# Side-chain replacements in a minibinder for a DUF447 family protein

Target, a DUF447 family protein from a Planctomycetota bacterium (possibly a single domain): MILEGILTTESADERMHVSPIGPHVDRRLETWVLKPFKTSTTFSNLQRTHRAVFHIVDDALLMVQAVLGICNTQEGTPRADYQPSMGWVLRNACRAIPLQIHRWDLSNDRAIADCRAAECIDIRPFWGWNRAANSLLELSILWSRREMVEHAFLTEELERHKVVIQKTAGDREFEALALLERSLADRSKT

Starting binder, 66 residues: RREEVRREFEDYLDVFDEPAYPTGKTLRRMFEALGLPFDGPDDDDGREMSAANRAALRRLRRALAQ

The two are predicted to dock like this:
């Protein structure tokens, strides 16, 4: 099964790198496989340090900010604490799972990393299911690939999801939607 | 073969991840597995969305939708 969340890795300059990722896991969260693209900053960091922290999150705004690269800007960097034995732990998360890579398969464009999970860090309870947050996850997947699809398709999918978002969103979900809309408008001007 | 190409292609379009694109070699392999011609560059390393890569991805999407 795939669990969508936020990964932190360590850049060569020892700064935090924040990325969206969907590790392949079992139901007990004992087996972890990361599949980073070899062209990603995440892959480069994992090759250097062989460790990361995966976060289970319930905040759609954080998910959208990660997809748009905002989390890696000076003003958009999320609050985190450095733990010498594991790496960067985000404060805005439900659970943090330290990962250590013990085996690579590099035969394809998408690398495969077999990981061992350390003890989970519980930060706060997952607050619950929200349809707007689910719609924003779907849009985030599409937005991460927006260069591969036509602008009209992005517009159609955005409008389709806005119905559910407008019904069920709170302030943070509306802020996340606004970021996606701004991102689309900026693309059309370039 | 068609189903295997579709699953691999979805790894580029339907995943929560950083932006990434298939290489020219990967696109050629996918097209060849479908018995379709590929006339894009083999040397595209997938770091940026080139015009040739974008066109090839759209052709592949259409072929897999049939």
């Amino acid at each position: 099964m795939i669990l969508e969340g936020i990964l932190t890795t360590e850049s060569a300059d020892e700064r935090m790198h924040v990325s969206p990722i969907g590790p392949h896991v079992d139901r007990r969260l004992e087996t972890w496989v990361l599949k980073p693209f070899k062209t990603s900053t995440t892959f480069s960091n994992l090759q250097r340090t062989h460790r990361a922290v995966f976060h289970i999150v319930d905040d759609a705004l954080l998910m959208v900010q990660a997809v748009l690269g905002i989390c890696n800007t000076q003003e958009g960097t999320p609050r985190a604490d450095y733990q010498p034995s594991m790496g960067w732990v985000l404060r805005n998360a439900c659970r943090a799972i330290p990962l250590q890579i013990h085996r690579w398969d590099l035969s394809n464009d998408r690398a495969i990393a077999d990981c061992r999970a350390a003890e989970c860090i519980d930060i706060r309870p997952f607050w619950g299911w929200n349809r707007a947050a689910n719609s924003l996850l779907e849009l985030s997947i599409l937005w991460s690939r927006r260069e591969m699809v036509e602008h009209a398709f992005l517009t159609e999918e955005l409008e389709r999801h806005k119905v559910v978002i407008q019904k069920t969103a709170g302030d943070r979900e509306f802020e996340a939607l606004a970021l996606l809309e701004r991102s689309l408008a900026d693309r059309s001007k370039t | 073969r068609r189903e295997e190409v579709r699953r691999e292609f979805e790894d580029y379009l339907d995943v929560f991840d950083e932006p990434a694109y298939p290489t020219g070699k990967t696109l050629r392999r996918m097209f060849e597995a479908l018995g379709l011609p590929f006339d894009g560059p083999d040397d595209d390393d997938g770091r940026e969305m080139s015009a040739a890569n974008r066109a090839a991805l759209r052709r592949l999407r259409r072929a897999l939708a049939q």

The target site combines nonpolar residues (Pro20, Ile21, Met63, Val67, Leu137, Ile141), a polar patch (His17, Ser19, Thr42), and flanking surfaces at Phe37 and Glu147–Met148. The binder meets it with its three helices and connecting loops. All structures and binding effects here are computed, and no binder has been made or assayed.

Each mutant is built from and compared with the incumbent, the best design so far.

## Leu13Ile/Val15Ala/Asp17Ser/Glu18His

This mutant ranks far worse than the starting design. In the incumbent binder, Leu13 rests on target Met148, Val15 and Asp17 lie against target Phe37, and Glu18 hydrogen-bonds to target His17 and Thr42. Histidine cannot mimic that carboxylate, but the mutant has no reliable docked position, and no single replacement can be blamed.

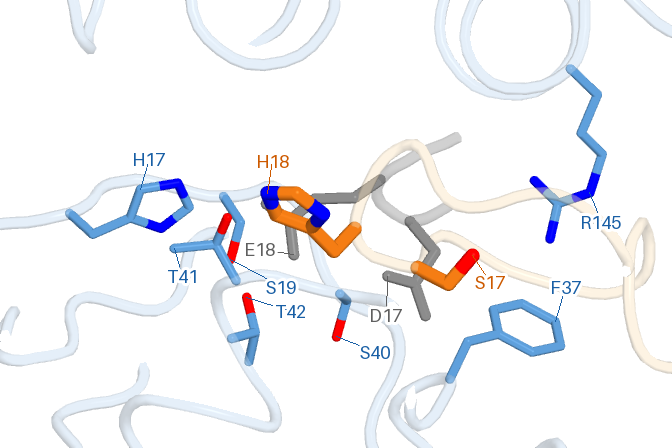
Glu18His and Asp17Ser near target His17, Phe37 and Thr42, with old side chains gray, new ones orange and target residues blue. Each close-up shows one of several predicted models, with close polar atoms joined by dashes; the text goes by what most predictions agree on, which may be fewer bonds.

## Arg58Gln

The replacement is predicted to be neutral. Binder Arg58, in the third helix, only grazes target Val149 and Glu150, and glutamine makes no persistent contact, so there is apparently little to lose. The starting design remains the incumbent.

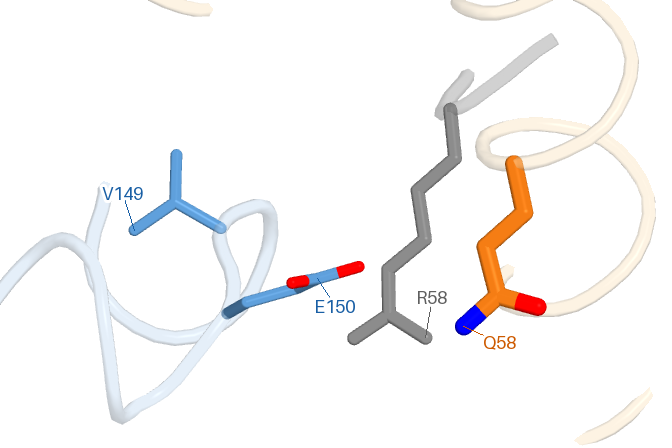
Arg58Gln beside target Val149 and Glu150.

## Leu13Val/Phe16Val/Pro19Lys/Arg54Asp

This combination comes out far behind in the prediction, with its placement unresolved. Binder Phe16 projects from a loop into the target's nonpolar pocket, which valine is probably too small to fill. Binder Arg54 forms a salt bridge with target Glu147, where aspartate would bring a like charge. Either change could contribute, as could the other two.

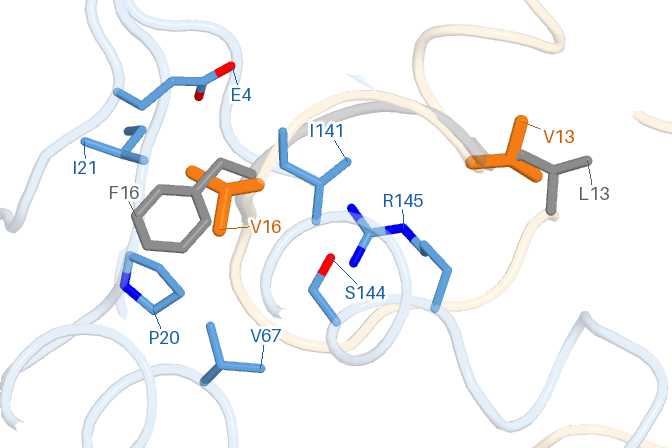
Phe16Val and Leu13Val with target Pro20, Ile21, Val67, Ile141 and Arg145.

## Phe16Trp/Ala20Ser/Arg54Gln/Arg61His

Together these replacements are expected to enhance affinity. Binder Trp16 occupies the same pocket as phenylalanine and adds a hydrogen bond to the backbone of target Gly5, a bond its indole NH can donate. Binder Ser20 stays against target Phe37 and gains a hydrogen bond to target Thr39.

In the binder's third helix, Gln54 trades the salt bridge for simple contact with target Glu147, while His61 settles against target Val149 and Phe153. The gain belongs to the set, and all four are carried forward in the new incumbent.

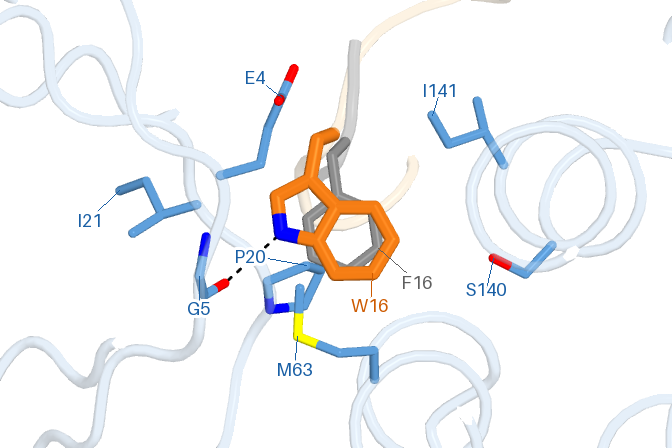
Phe16Trp among target Gly5, Pro20, Ile21, Met63 and Ile141.

## Trp16Gln

Glutamine here is predicted to be strongly deleterious. It merely brushes target Pro20 and Ser144, giving up tryptophan's pocket contacts and its hydrogen bonds to target Gly5 and Gly22. A smaller, polar amide appears poorly suited to this nonpolar cavity.

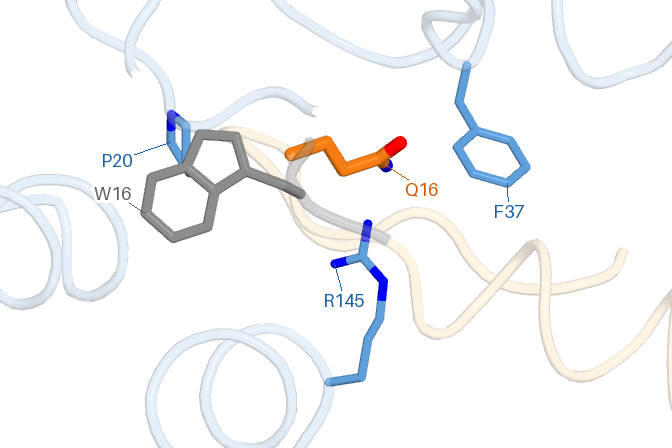
Trp16Gln with target Pro20, Phe37 and Arg145, the old binder overlaid on the new pose.

## Trp16Val/Pro19Gly/Gln54Arg/His61Arg

The mutant ranks far worse. Binder Val16 reaches target Glu4, Pro20 and Ile141 but loses Ile21, Met63, Val67 and Leu137. Binder Gly19 largely abandons proline's contact with target Ser144 and Arg145, and may loosen the loop. Binder Arg61 only skims the surface that histidine covered. The restored salt bridge from binder Arg54 to target Glu147 does not compensate.

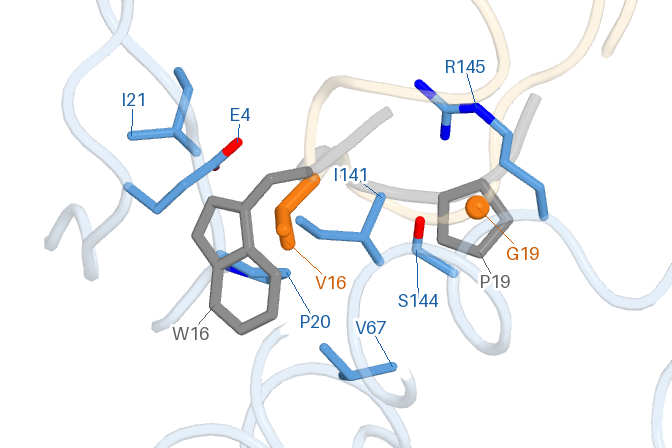
Trp16Val and Pro19Gly near target Pro20, Ile21, Ile141, Ser144 and Arg145.

## Glu18Arg

This single replacement is expected to reduce affinity sharply. The incumbent's Glu18 hydrogen-bonds to target His17 and to both the side chain and backbone of Thr42. With arginine, the binder finds no dependable pose. The patch probably requires a hydrogen-bond acceptor of glutamate's size, whereas arginine is a longer, positively charged donor.

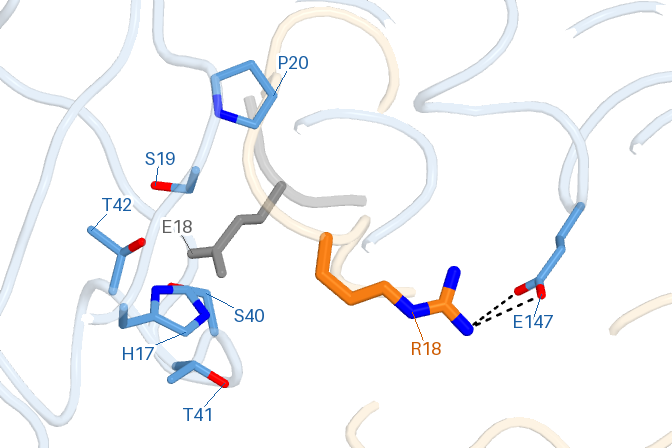
Glu18Arg beside target His17, Ser19, Ser40 and Thr42.

## Tyr12Asp/Arg47Lys/Gln54Met/Leu57Tyr

The prediction puts this mutant far behind, without a trustworthy complex. Binder Tyr12, in the first helix, spans target Phe37 and Met148, and aspartate would substitute a short charged group for its ring. The other replacements alter binder contacts with target Thr39, Glu147 and Met148, so the cause is not isolated.

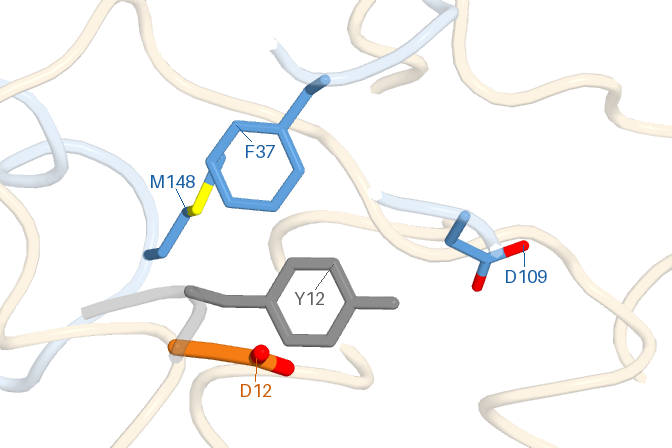
Tyr12Asp with target Phe37, Asp109 and Met148.

## Glu18Tyr/Pro19Ile/Arg47Tyr/Leu57Ala

These replacements are predicted to be highly deleterious, and the docking is uncertain. The binder loses the Glu18 carboxylate, the rigid Pro19, the Arg47 side chain beside target Thr39, and most of the side chain facing target Met148 from position 57. Disruption of the glutamate's hydrogen bonds is a plausible contributor.

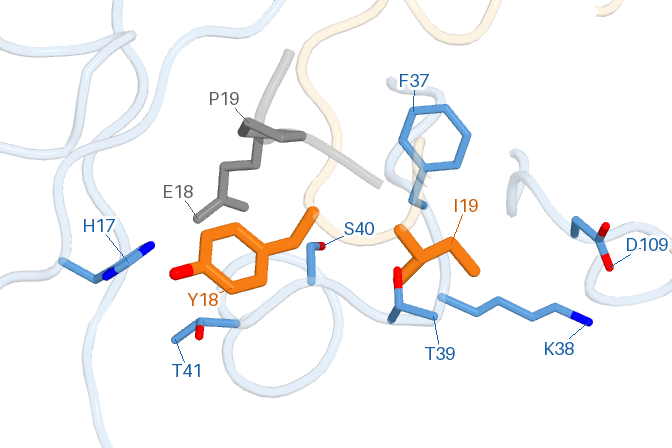
Glu18Tyr and Pro19Ile near target His17, Phe37 and Ser40, the mutant overlaid on the earlier design's pose.

## Trp16Ile

Isoleucine ranks far worse than tryptophan. Binder Ile16 retains much of the pocket contact and the backbone hydrogen bond to target Gly22, but loses target Leu137 and the bond to Gly5. Hydrophobicity alone thus seems insufficient, and the pocket probably favors the volume and flat shape of an aromatic ring.

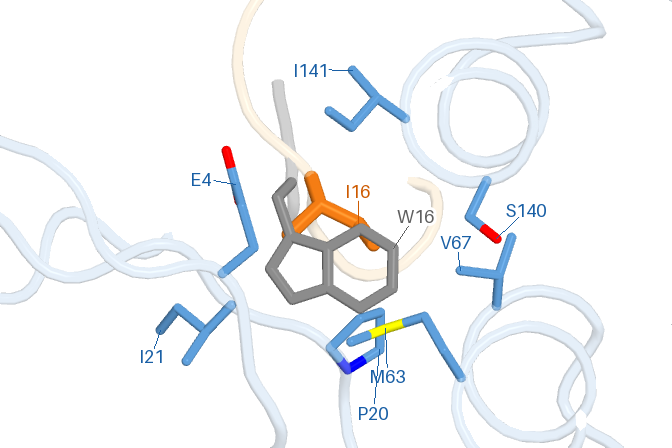
Trp16Ile among target Pro20, Ile21, Met63, Val67 and Ile141.

## Leu57Val

Valine comes out ahead in the prediction. Like leucine, it sits in the binder's third helix against target Met148, and binder Met49 gains contact with target Glu147. The shorter side chain may let neighboring surfaces fit more closely, although the contacts explain the gain only weakly. Val57 is carried forward in the new incumbent.

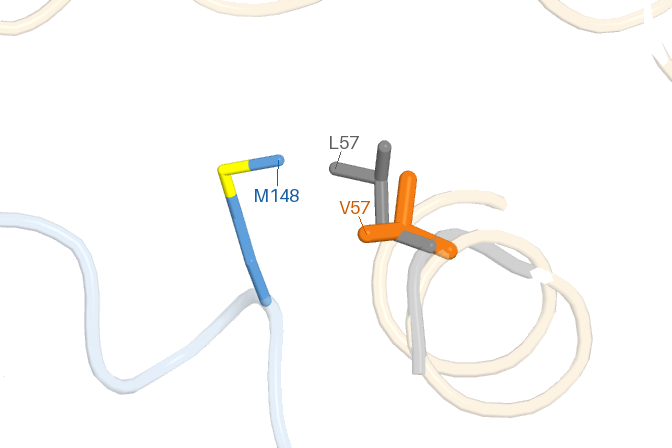
Leu57Val against target Met148.

## Gln54Arg

This reversion ranks level with the incumbent. Both binder side chains lie against target Glu147, and arginine forms no salt bridge in this model. Positive charge here offers no evident advantage, and Gln54 stays.

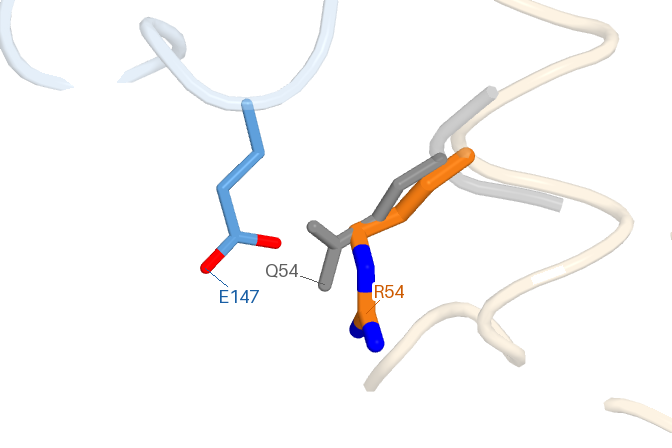
Gln54Arg beside target Glu147.

## Phe9Trp/Val15Phe/Pro19Tyr/Pro22Ile

A large reduction in affinity is expected for this mutant. In the incumbent binder, Phe9 contacts target Met148, Val15 meets target Phe37, and Pro19 lies on target Ser144 and Arg145. Larger rings could crowd these surfaces, and removing both prolines could relax the loop. No well-defined complex emerges to distinguish these explanations.

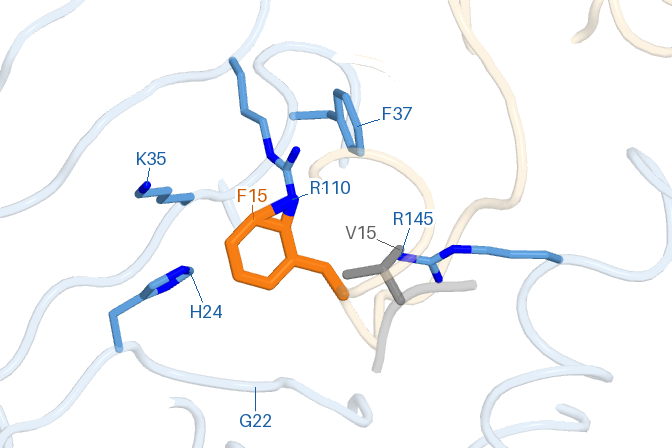
Val15Phe near target Lys35, Phe37, Arg110 and Arg145.

## Glu18Lys/Ser20Met/Pro22Gln/Met49Arg

This set ranks far worse and cannot be placed reliably on the target. Binder Lys18 reverses the charge facing target His17 and Thr42, while binder Met20 lacks the hydroxyl that bonded to target Thr39. The result agrees with Glu18Arg, though the accompanying replacements may also matter.

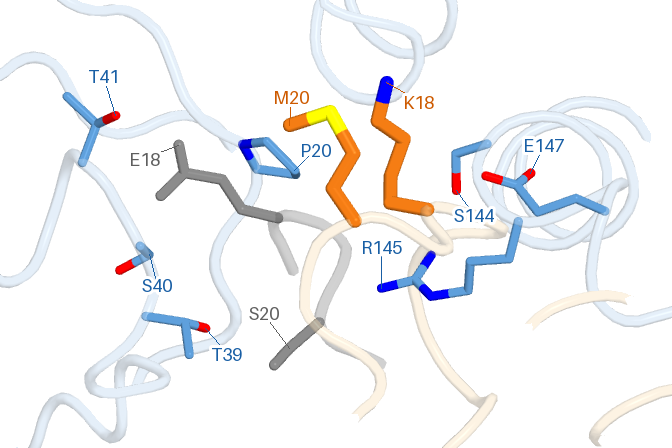
Glu18Lys and Ser20Met near target Thr39, Ser40 and Thr41, the mutant overlaid on the earlier design's pose.

## Leu13Phe/Val15His/Arg47Pro/His61Arg

The combination is predicted to be strongly deleterious. Binder Phe13 keeps target Met148 but exchanges Val149 for Arg145, and binder His15 lies against target Arg110 instead of Phe37. Binder Pro47 loses target Thr39, while binder Arg61 retains histidine's partners. Binder Phe9 and Tyr12 both leave target Met148, suggesting a shifted first helix that a new salt bridge from binder Asp11 to target Arg110 does not offset.

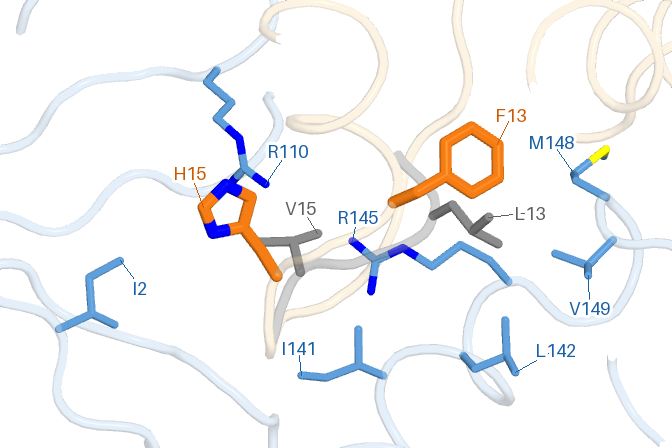
Leu13Phe and Val15His near target Arg110, Arg145, Met148 and Val149.

## Arg47Pro

Alone, this replacement ranks worse, by a smaller margin than the preceding combination. The incumbent's Arg47 reaches from a loop to rest on target Thr39 and hydrogen-bond to its backbone. Proline does neither, and binder Phe9, Asp17 and Met49 also lose contacts. Arg47 therefore appears to be a useful secondary anchor.

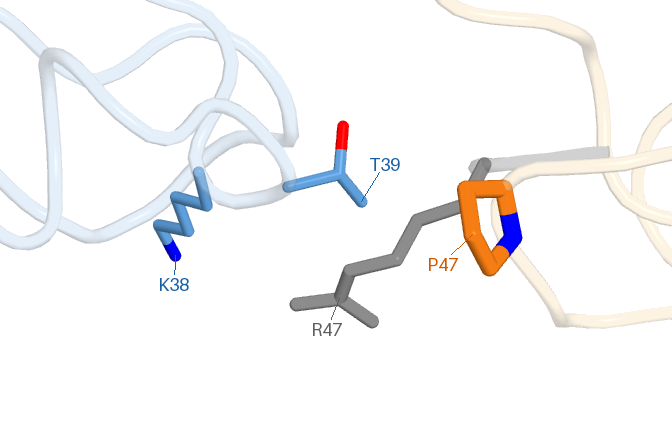
Arg47Pro beside target Lys38 and Thr39.

## Final design

The best design carries Phe16Trp/Ala20Ser/Arg54Gln/Leu57Val/Arg61His. It ranks far better than the starting binder, and its interface is predicted with confidence.

Final sequence: RREEVRREFEDYLDVWDEPSYPTGKTLRRMFEALGLPFDGPDDDDGREMSAANQAAVRRLHRALAQ

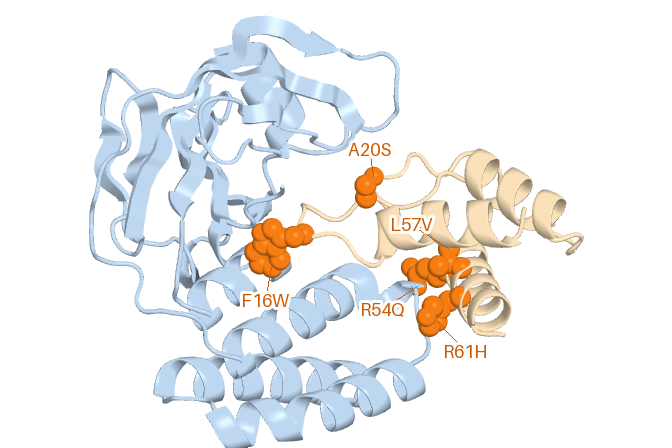
The final complex, with the target pale blue, the binder pale orange and side chains differing from the start as orange spheres.

## What the target favors

The predictions favor two main anchors in one binder loop. Position 16 needs a large aromatic residue, tryptophan in the best design, for the pocket around target Ile21, Met63 and Ile141. Position 18 favors glutamate, which accepts hydrogen bonds from target His17 and Thr42.

Around these anchors, binder Phe9, Tyr12, Leu13 and Val57 cover target Met148 with nonpolar surface, with valine preferred to leucine at 57. Binder Arg47 holds target Thr39. Binder Ser20 and His61 add contacts, but their individual benefit is unproven. Binder positions 54 and 58 accept either arginine or glutamine.

The predictions argue against aliphatic or small polar residues at binder position 16, positive charge at 18 and proline at 47. Replacing Tyr12, Val15 or Pro19 also warrants caution, although those changes were examined only in combinations.